# Editing a minibinder against a Devosiaceae universal stress protein

The target is a universal stress protein from Devosiaceae, or possibly one domain of it.

Target sequence: MGYKTILVASDGSTLAKRAVEHASEIAKLTGGQLSVVTVSNPPPTFSAAEIGWSVPGNVYEQIAAADKATAEQIFAQAKSASAVALASTLHIRNDSPAAGIMEAAQTLGADLIVMGSHGHSGLNKLLLGSQATKVLALATCPVLIVK

Starting binder sequence: MKLEKYDEEELKKFEDEENLVMLFFKDEDGKWVLAIAKAEDGTIVIYYPKGLDKLPKDAIKVLSASIRVYKKQ

Modelled complex:
């Protein structure tokens, strides 16, 4: 039976919190597993040839630590919003949040993806956000969009 | 709960609405289908395309479970 391996995407926004709540109710209904993904950009890289000097290694460590802290915050919020225990939490680095979401879905064998219609910067409730549109273009399983 | 069919021109009415969920899934021919659930006072309405004979029971269950989040308001 489908809808038993559920992936919800979160960027920590209020709409993402609602998406987690919706995914959690579905997981409760199906007896399925709920996992949460969040996607960060890869750390910037510059070569000495491009900018005339190298970036100190501790800058990359500071960026990675900040991204990790943000991801852990997002996962803590998701755990608090979920009626079911999370089966996993995935922090993925990708220039495209949609590609990162699809990477997580493939890794987990998700049969449902849940996400908000737009992220932190989306004030227009009339339209799907660019990442939701991109997920729909790539998806091979059902997608639930929360408005 | 009510099940209602929609045609494409009716989709515009959902563009400005809040507190709804949209389930995208593929039919038997591999074509994307959109079903929409709304929470209204005293009921849930699920809309699906007029060209689809029957909304799958699992889709109805998922939409009904999801929309309950809005009924907790």
């Amino acid at each position: 039976m489908g809808y038993k391996t559920i992936l919800v995407a979160s960027d920590g926004s209020t709409l993402a919190k609602r998406a987690v709540e919706h995914a959690s109710e579905i997981a409760k209904l199906t007896g399925g597993q709920l996992s949460v993904v969040t996607v960060s950009n890869p750390p910037p890289t510059f070569s000495a040839a491009e900018i005339g000097w190298s970036v100190p290694g501790n800058v990359y460590e500071q960026i990675a630590a900040a991204d990790k802290a943000t991801a852990e915050q997002i996962f803590a919020q998701a755990k608090s919003a979920s009626a079911v225990a999370l089966a996993s939490t995935l922090h993925i680095r990708n220039d495209s949040p949609a590609a990162g979401i699809m990477e997580a879905a493939q890794t987990l064998g998700a049969d449902l993806i849940v996400m908000g219609s737009h992220g932190h910067s989306g004030l227009n409730k009339l339209l799907l956000g660019s990442q939701a549109t991109k997920v729909l273009a790539l998806a091979t399983c059902p997608v639930l969009i929360v408005k | 709960m009510k099940l209602e069919k929609y045609d494409e021109e009716e989709l515009k009415k959902f563009e400005d609405e809040e507190n709804l969920v949209m389930l995208f899934f593929k039919d038997e021919d591999g074509k994307w289908v959109l079903a929409i659930a709304k929470a209204e006072d005293g009921t849930i309405v699920i809309y699906y395309p007029k060209g689809l004979d029957k909304l799958p029971k699992d889709a109805i269950k998922v939409l009904s479970a999801s929309i309950r989040v809005y009924k907790k308001q």

Every structure and outcome here was computed, and none rests on a binding measurement.

## Round 1: Leu20→Arg, Ser66→Asn, Arg68→Thr

With Leu20→Arg, Ser66→Asn and Arg68→Thr in the binder, predicted affinity fell sharply, and the starting sequence remained the working design. No reliable complex emerged. Leu20 had lain against target Lys147, where arginine might meet charge repulsion. Ser66 had hydrogen-bonded to target His22, while Arg68 had no lasting contact.

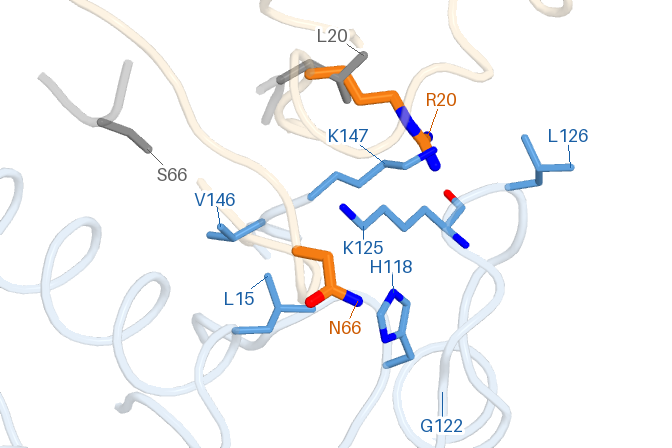
Leu20→Arg and Ser66→Asn, overlaid on the earlier pose near target Leu15, Val146 and Lys147, with old side chains gray, new ones orange and target residues blue. Only one of the repeated predictions is pictured each time, with dashes for its possible hydrogen bonds; a bond that most other predictions lack is treated as absent in the text.

## Round 2: Lys57→Glu, Ala65→Ile, Lys71→Leu

The calculation favored Lys57→Glu, Ala65→Ile and Lys71→Leu, and all three entered the working design. On the binder's second helix, Ala65 had touched target Ile26 and Leu29. The larger isoleucine kept both and reached target Glu25, plausibly covering this partly hydrophobic surface better. Positions 57 and 71 made no persistent contact before or after, though indirect contributions remained possible.

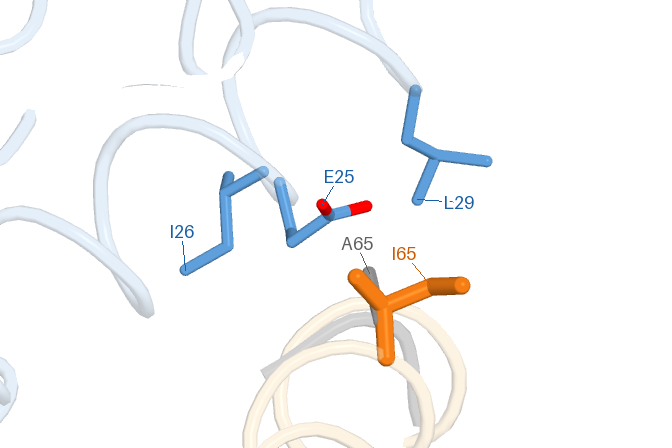
Ala65→Ile beside target Glu25, Ile26 and Leu29.

## Round 3: Glu18→Lys, Phe24→Met

Glu18→Lys with Phe24→Met was strongly disfavored, leaving no dependable binding pose. Phe24, on the binder's second strand, had nestled against target Leu128, Leu136 and Ile145 while its backbone bonded to target Val143. Flexible methionine may have replaced the flat ring poorly. The charge reversal at loop position 18, which had grazed target Lys147, could also have hurt.

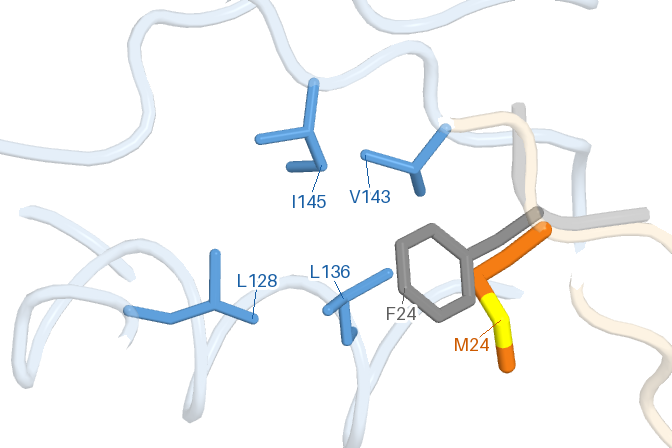
Phe24→Met among target Leu128, Leu136, Val143 and Ile145.

## Round 4: Leu20→Val, Met22→Ile, Tyr70→Gln

Predicted affinity dropped steeply after Leu20→Val, Met22→Ile and Tyr70→Gln. Ile22 kept its backbone bond to target Ile145 but lost methionine's packing against target Leu127, Ile145 and Lys147. Gln70 still touched target His22 but gave up Arg18 and Val146. Binder positions 17, 19 and 20 all lost backbone bonds to target Lys147, suggesting that this end of the strand pairing had loosened.

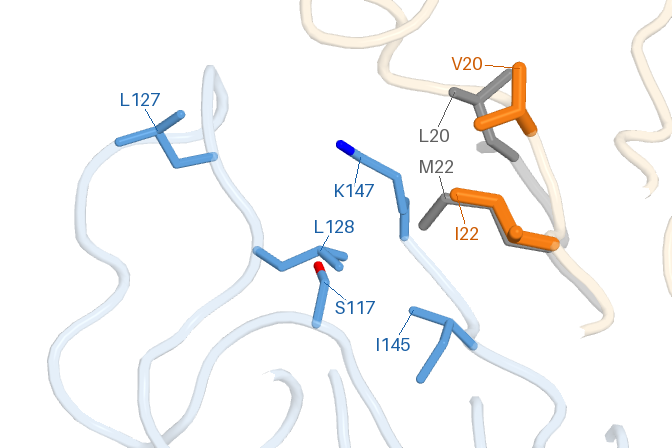
Met22→Ile and Leu20→Val near target Leu127, Ile145 and Lys147.

## Round 5: Asp16→Pro, Ser66→Glu

The pair Asp16→Pro and Ser66→Glu lowered predicted affinity greatly, and the binder's placement became uncertain. Asp16 had only brushed target Lys125 and Lys147, but proline could have distorted its loop. Glutamate may have been too long for the spot where serine bonded to target His22.

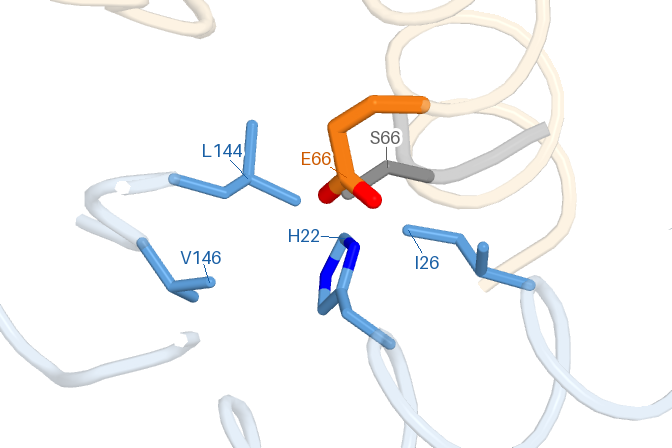
Ser66→Glu near target His22, Ile26, Leu144 and Val146.

## Round 6: Phe24→Leu, Val62→Asn

The calculation heavily disfavored Phe24→Leu and Val62→Asn, yielding no trustworthy complex. Leucine preserved hydrophobicity at position 24 but lacked the ring's breadth. Asparagine put a polar amide where valine had rested against target Tyr3 and Ile26. Either change could have spoiled a nonpolar contact.

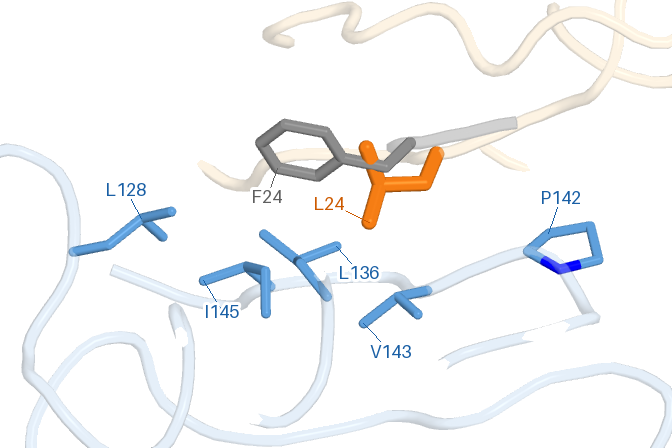
Phe24→Leu, overlaid on the earlier pose beside target Leu128, Leu136 and Ile145.

## Round 7: Leu20→Ala, Asp58→Glu, Leu63→Val

Leu20→Ala, Asp58→Glu and Leu63→Val left predicted affinity about level and were not kept. Ala20 lost side-chain packing with target Lys147 but retained the backbone bond, suggesting that a large side chain was unnecessary there. Glu58 leaned on target Tyr3, which aspartate had only skimmed, and position 63 stayed in marginal contact with target Leu144.

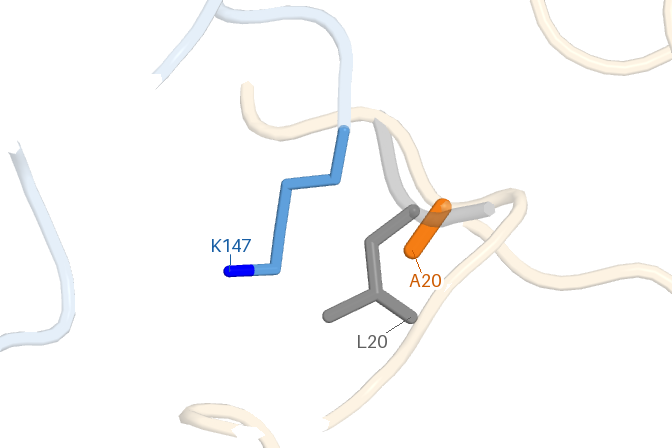
Leu20→Ala next to target Lys147.

## Round 8: Phe24→Met, Trp32→Ala

A large fall in predicted affinity followed Phe24→Met and Trp32→Ala. The variant had no well-defined pose. Besides the ring at position 24, it lacked the tryptophan on the binder's third strand that had covered target Ala139. Removing both aromatics probably stripped away too much hydrophobic surface.

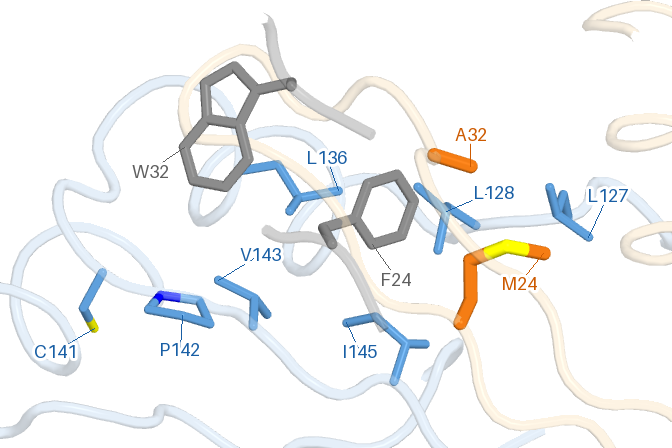
Phe24→Met and Trp32→Ala, overlaid on the earlier pose near target Leu128, Leu136, Pro142 and Ile145.

## Round 9: Leu20→Gln, Phe24→Ala

Leu20→Gln and Phe24→Ala were strongly disfavored and gave no credible docking. Glutamine replaced the leucine beside target Lys147, and alanine was presumably too short to span target Leu128, Leu136 and Ile145. Methionine, leucine and alanine at position 24 had now all accompanied steep falls, which implicated the ring, although it was never edited alone.

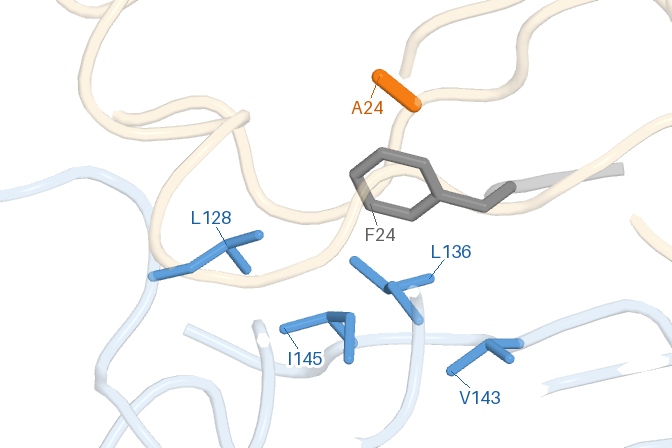
Phe24→Ala, overlaid on the earlier pose by target Leu128, Leu136 and Ile145.

## Round 10: Glu15→Leu, Leu23→Lys, Val62→Glu

Under Glu15→Leu, Leu23→Lys and Val62→Glu, predicted affinity plunged, with no convincing pose remaining. Glu15, in the binder's first helix, had touched target Leu126 and Leu127 and bonded through its backbone to Lys147. Leu23 had met target Leu144, and Val62 target Tyr3 and Ile26. Charges at those two nonpolar sites were likely costly, since burial deprives them of water.

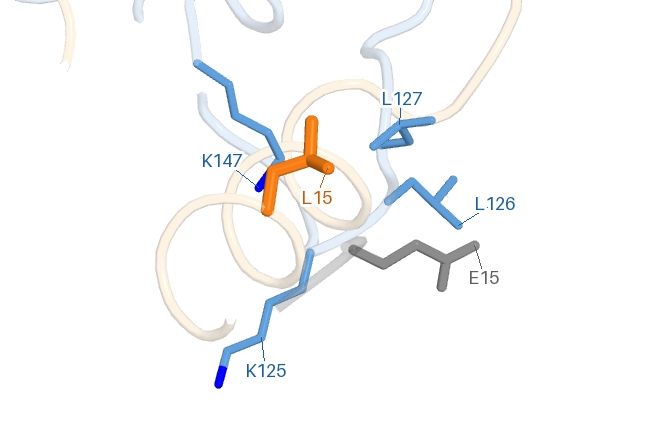
Glu15→Leu, overlaid on the earlier pose near target Lys125, Leu126, Leu127 and Lys147.

## Round 11: Met22→Val, Asp58→Leu, Tyr70→His

Predicted affinity hardly moved with Met22→Val, Asp58→Leu and Tyr70→His, so the working design stood. Val22 kept only its backbone bond to target Ile145, while Leu58 settled against target Gly2 and Tyr3. His70 lost target Val146 and Lys147 but still touched His22 and gained hydrogen bonding to Arg18. Gains may have offset losses, but methionine's packing was evidently not indispensable.

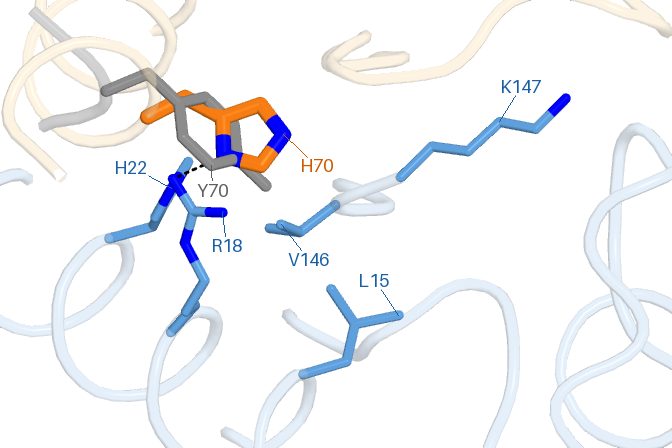
Tyr70→His near target Arg18, His22, Val146 and Lys147.

## Round 12: Leu20→Val, Val62→Ala

Predicted affinity rose with Leu20→Val and Val62→Ala, and both joined the working design. Val20 kept the backbone bond to target Lys147 without leucine's packing. Ala62 retained target Tyr3 but released Ile26, and binder Asp58 gained a hydrogen bond to the backbone of target Gly2.

Lost packing does not explain an improvement. Valine's preference for strands, or a helix seated differently over alanine, might. Leu20→Val had also appeared in round 4, so that fall probably depended on its companions.

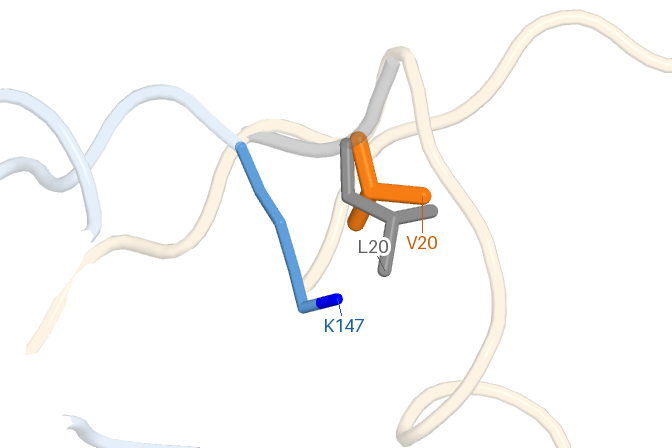
Leu20→Val alongside target Lys147.

## Round 13: Leu23→Ala, Phe25→Tyr, Asp53→Lys

The calculation disfavored Leu23→Ala, Phe25→Tyr and Asp53→Lys. Where leucine had pressed against target Leu144, alanine made only faint contact, perhaps leaving a gap. Tyr25 sat on target Pro142 as phenylalanine had, and loop position 53 still formed no stable contact. Binder Asp58 lost its bond to target Gly2.

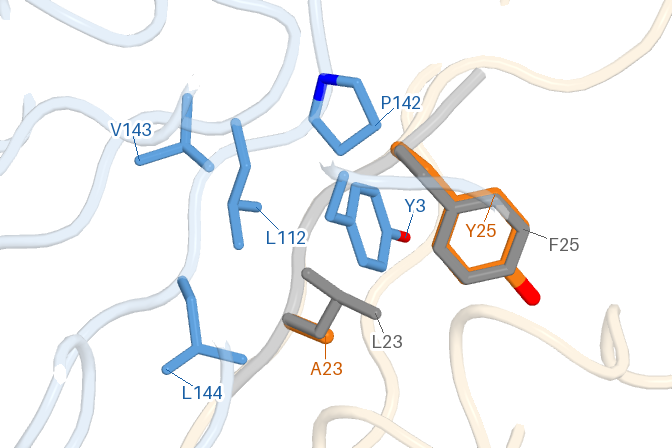
Leu23→Ala and Phe25→Tyr near target Pro142, Val143 and Leu144.

## Round 14: Glu17→Leu, Leu23→Ala

Glu17→Leu and Leu23→Ala brought a fall in predicted affinity. Loop position 17 kept its backbone bond to target Lys147, but Ala23 again scarcely reached target Leu144. A new hydrogen bond from binder Trp32 to the backbone of target Leu136 did not compensate. Two declines sharing Leu23→Ala suggested that this position needed hydrophobic bulk.

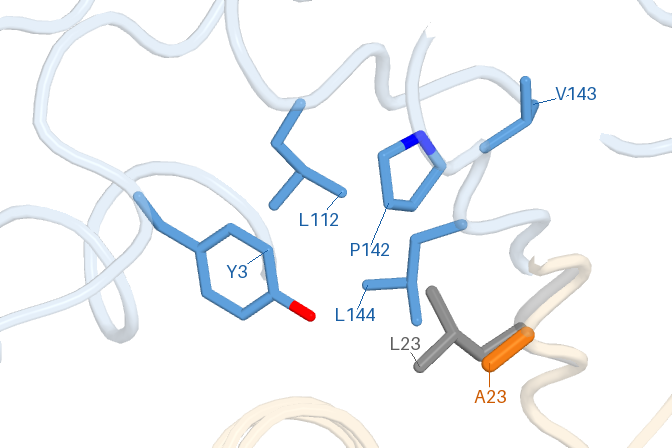
Leu23→Ala facing target Val143 and Leu144.

## Round 15: Phe14→Tyr, Val21→Ile, Leu23→Phe

The calculation was indifferent to Phe14→Tyr, Val21→Ile and Leu23→Phe, and none was adopted. Both strand residues kept target Leu144, with Ile21 adding target His22 and Val146, and Phe23 adding target Tyr3 and Pro142. Position 14 remained peripheral. Binder Asp58 lost its bond to target Gly2 and binder Val69 left target Glu21, so the extra bulk may simply have redistributed contacts.

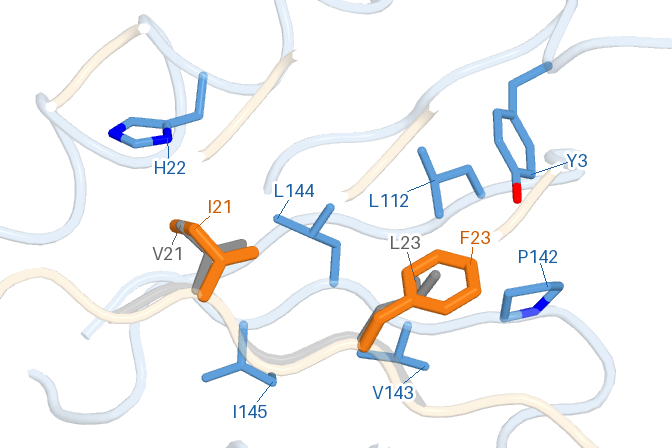
Leu23→Phe and Val21→Ile near target Tyr3, His22, Pro142 and Leu144.

## Round 16: Glu18→Asp, Asp58→Glu, Lys72→Arg

Glu18→Asp, Asp58→Glu and Lys72→Arg made little difference to predicted affinity and were set aside. All three preserved charge. Asp18 grazed target Lys147 as before, and Arg72 lost lysine's slight contact with target Glu25. Glu58 gave up the bond to target Gly2 and the packing on Tyr3, suggesting that these mattered little.

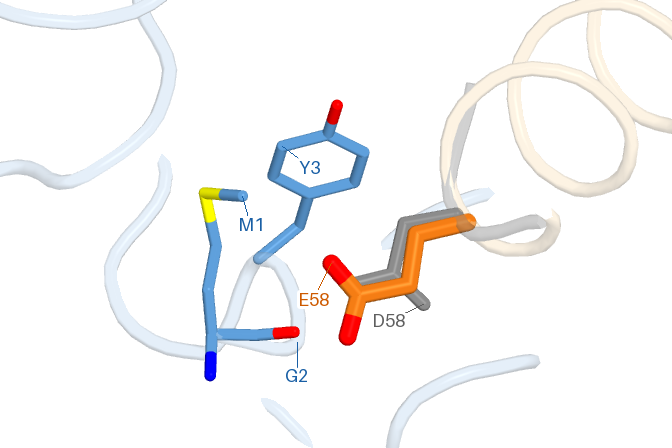
Asp58→Glu beside target Met1, Gly2 and Tyr3.

## The resulting design

The best design came from round 12 and carried Leu20→Val, Lys57→Glu, Val62→Ala, Ala65→Ile and Lys71→Leu. Its predicted affinity was far above that of the start, and its interface was modelled with confidence.

Final binder sequence: MKLEKYDEEELKKFEDEENVVMLFFKDEDGKWVLAIAKAEDGTIVIYYPKGLDKLPEDAIKALSISIRVYLKQ

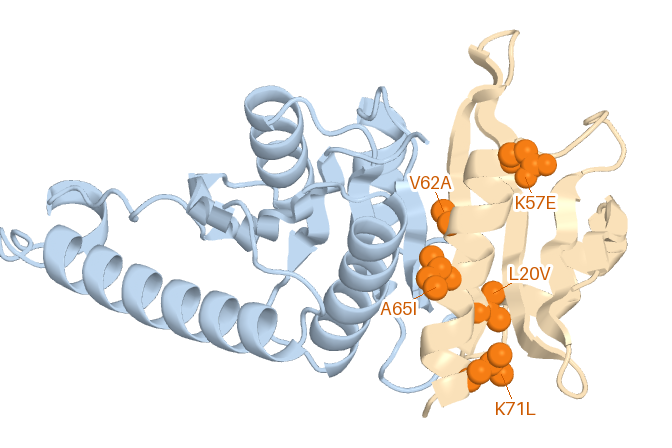
The final complex, with the target pale blue, the binder pale orange and side chains that differ from the start as orange spheres.

## What this target wants from a binder

The predictions favored a binder strand paired, backbone to backbone, with the target strand from Val143 to Lys147. On the binder strand they favored phenylalanine at 24, facing target Leu128, Leu136 and Ile145, and a sizeable hydrophobic residue at 23, facing target Leu144. Valine suited position 20, and position 22 could accommodate methionine or, in one combination, valine. Binder Phe25 and Trp32 extended the nonpolar surface over target Pro142 and Ala139.

Along the binder's second helix, the favored arrangement had alanine at 62 by target Tyr3, isoleucine at 65 over target Ile26 and Leu29, and a small serine at 66 bonding to target His22. Val69 and a ring at 70 completed the cover of target His22, while position 58 was permissive.

The calculations argued against replacing Phe24, shrinking or charging Leu23, enlarging Ser66, and placing polar or charged side chains at 20 or 62. Because edits always came in groups, each of these preferences remained an inference.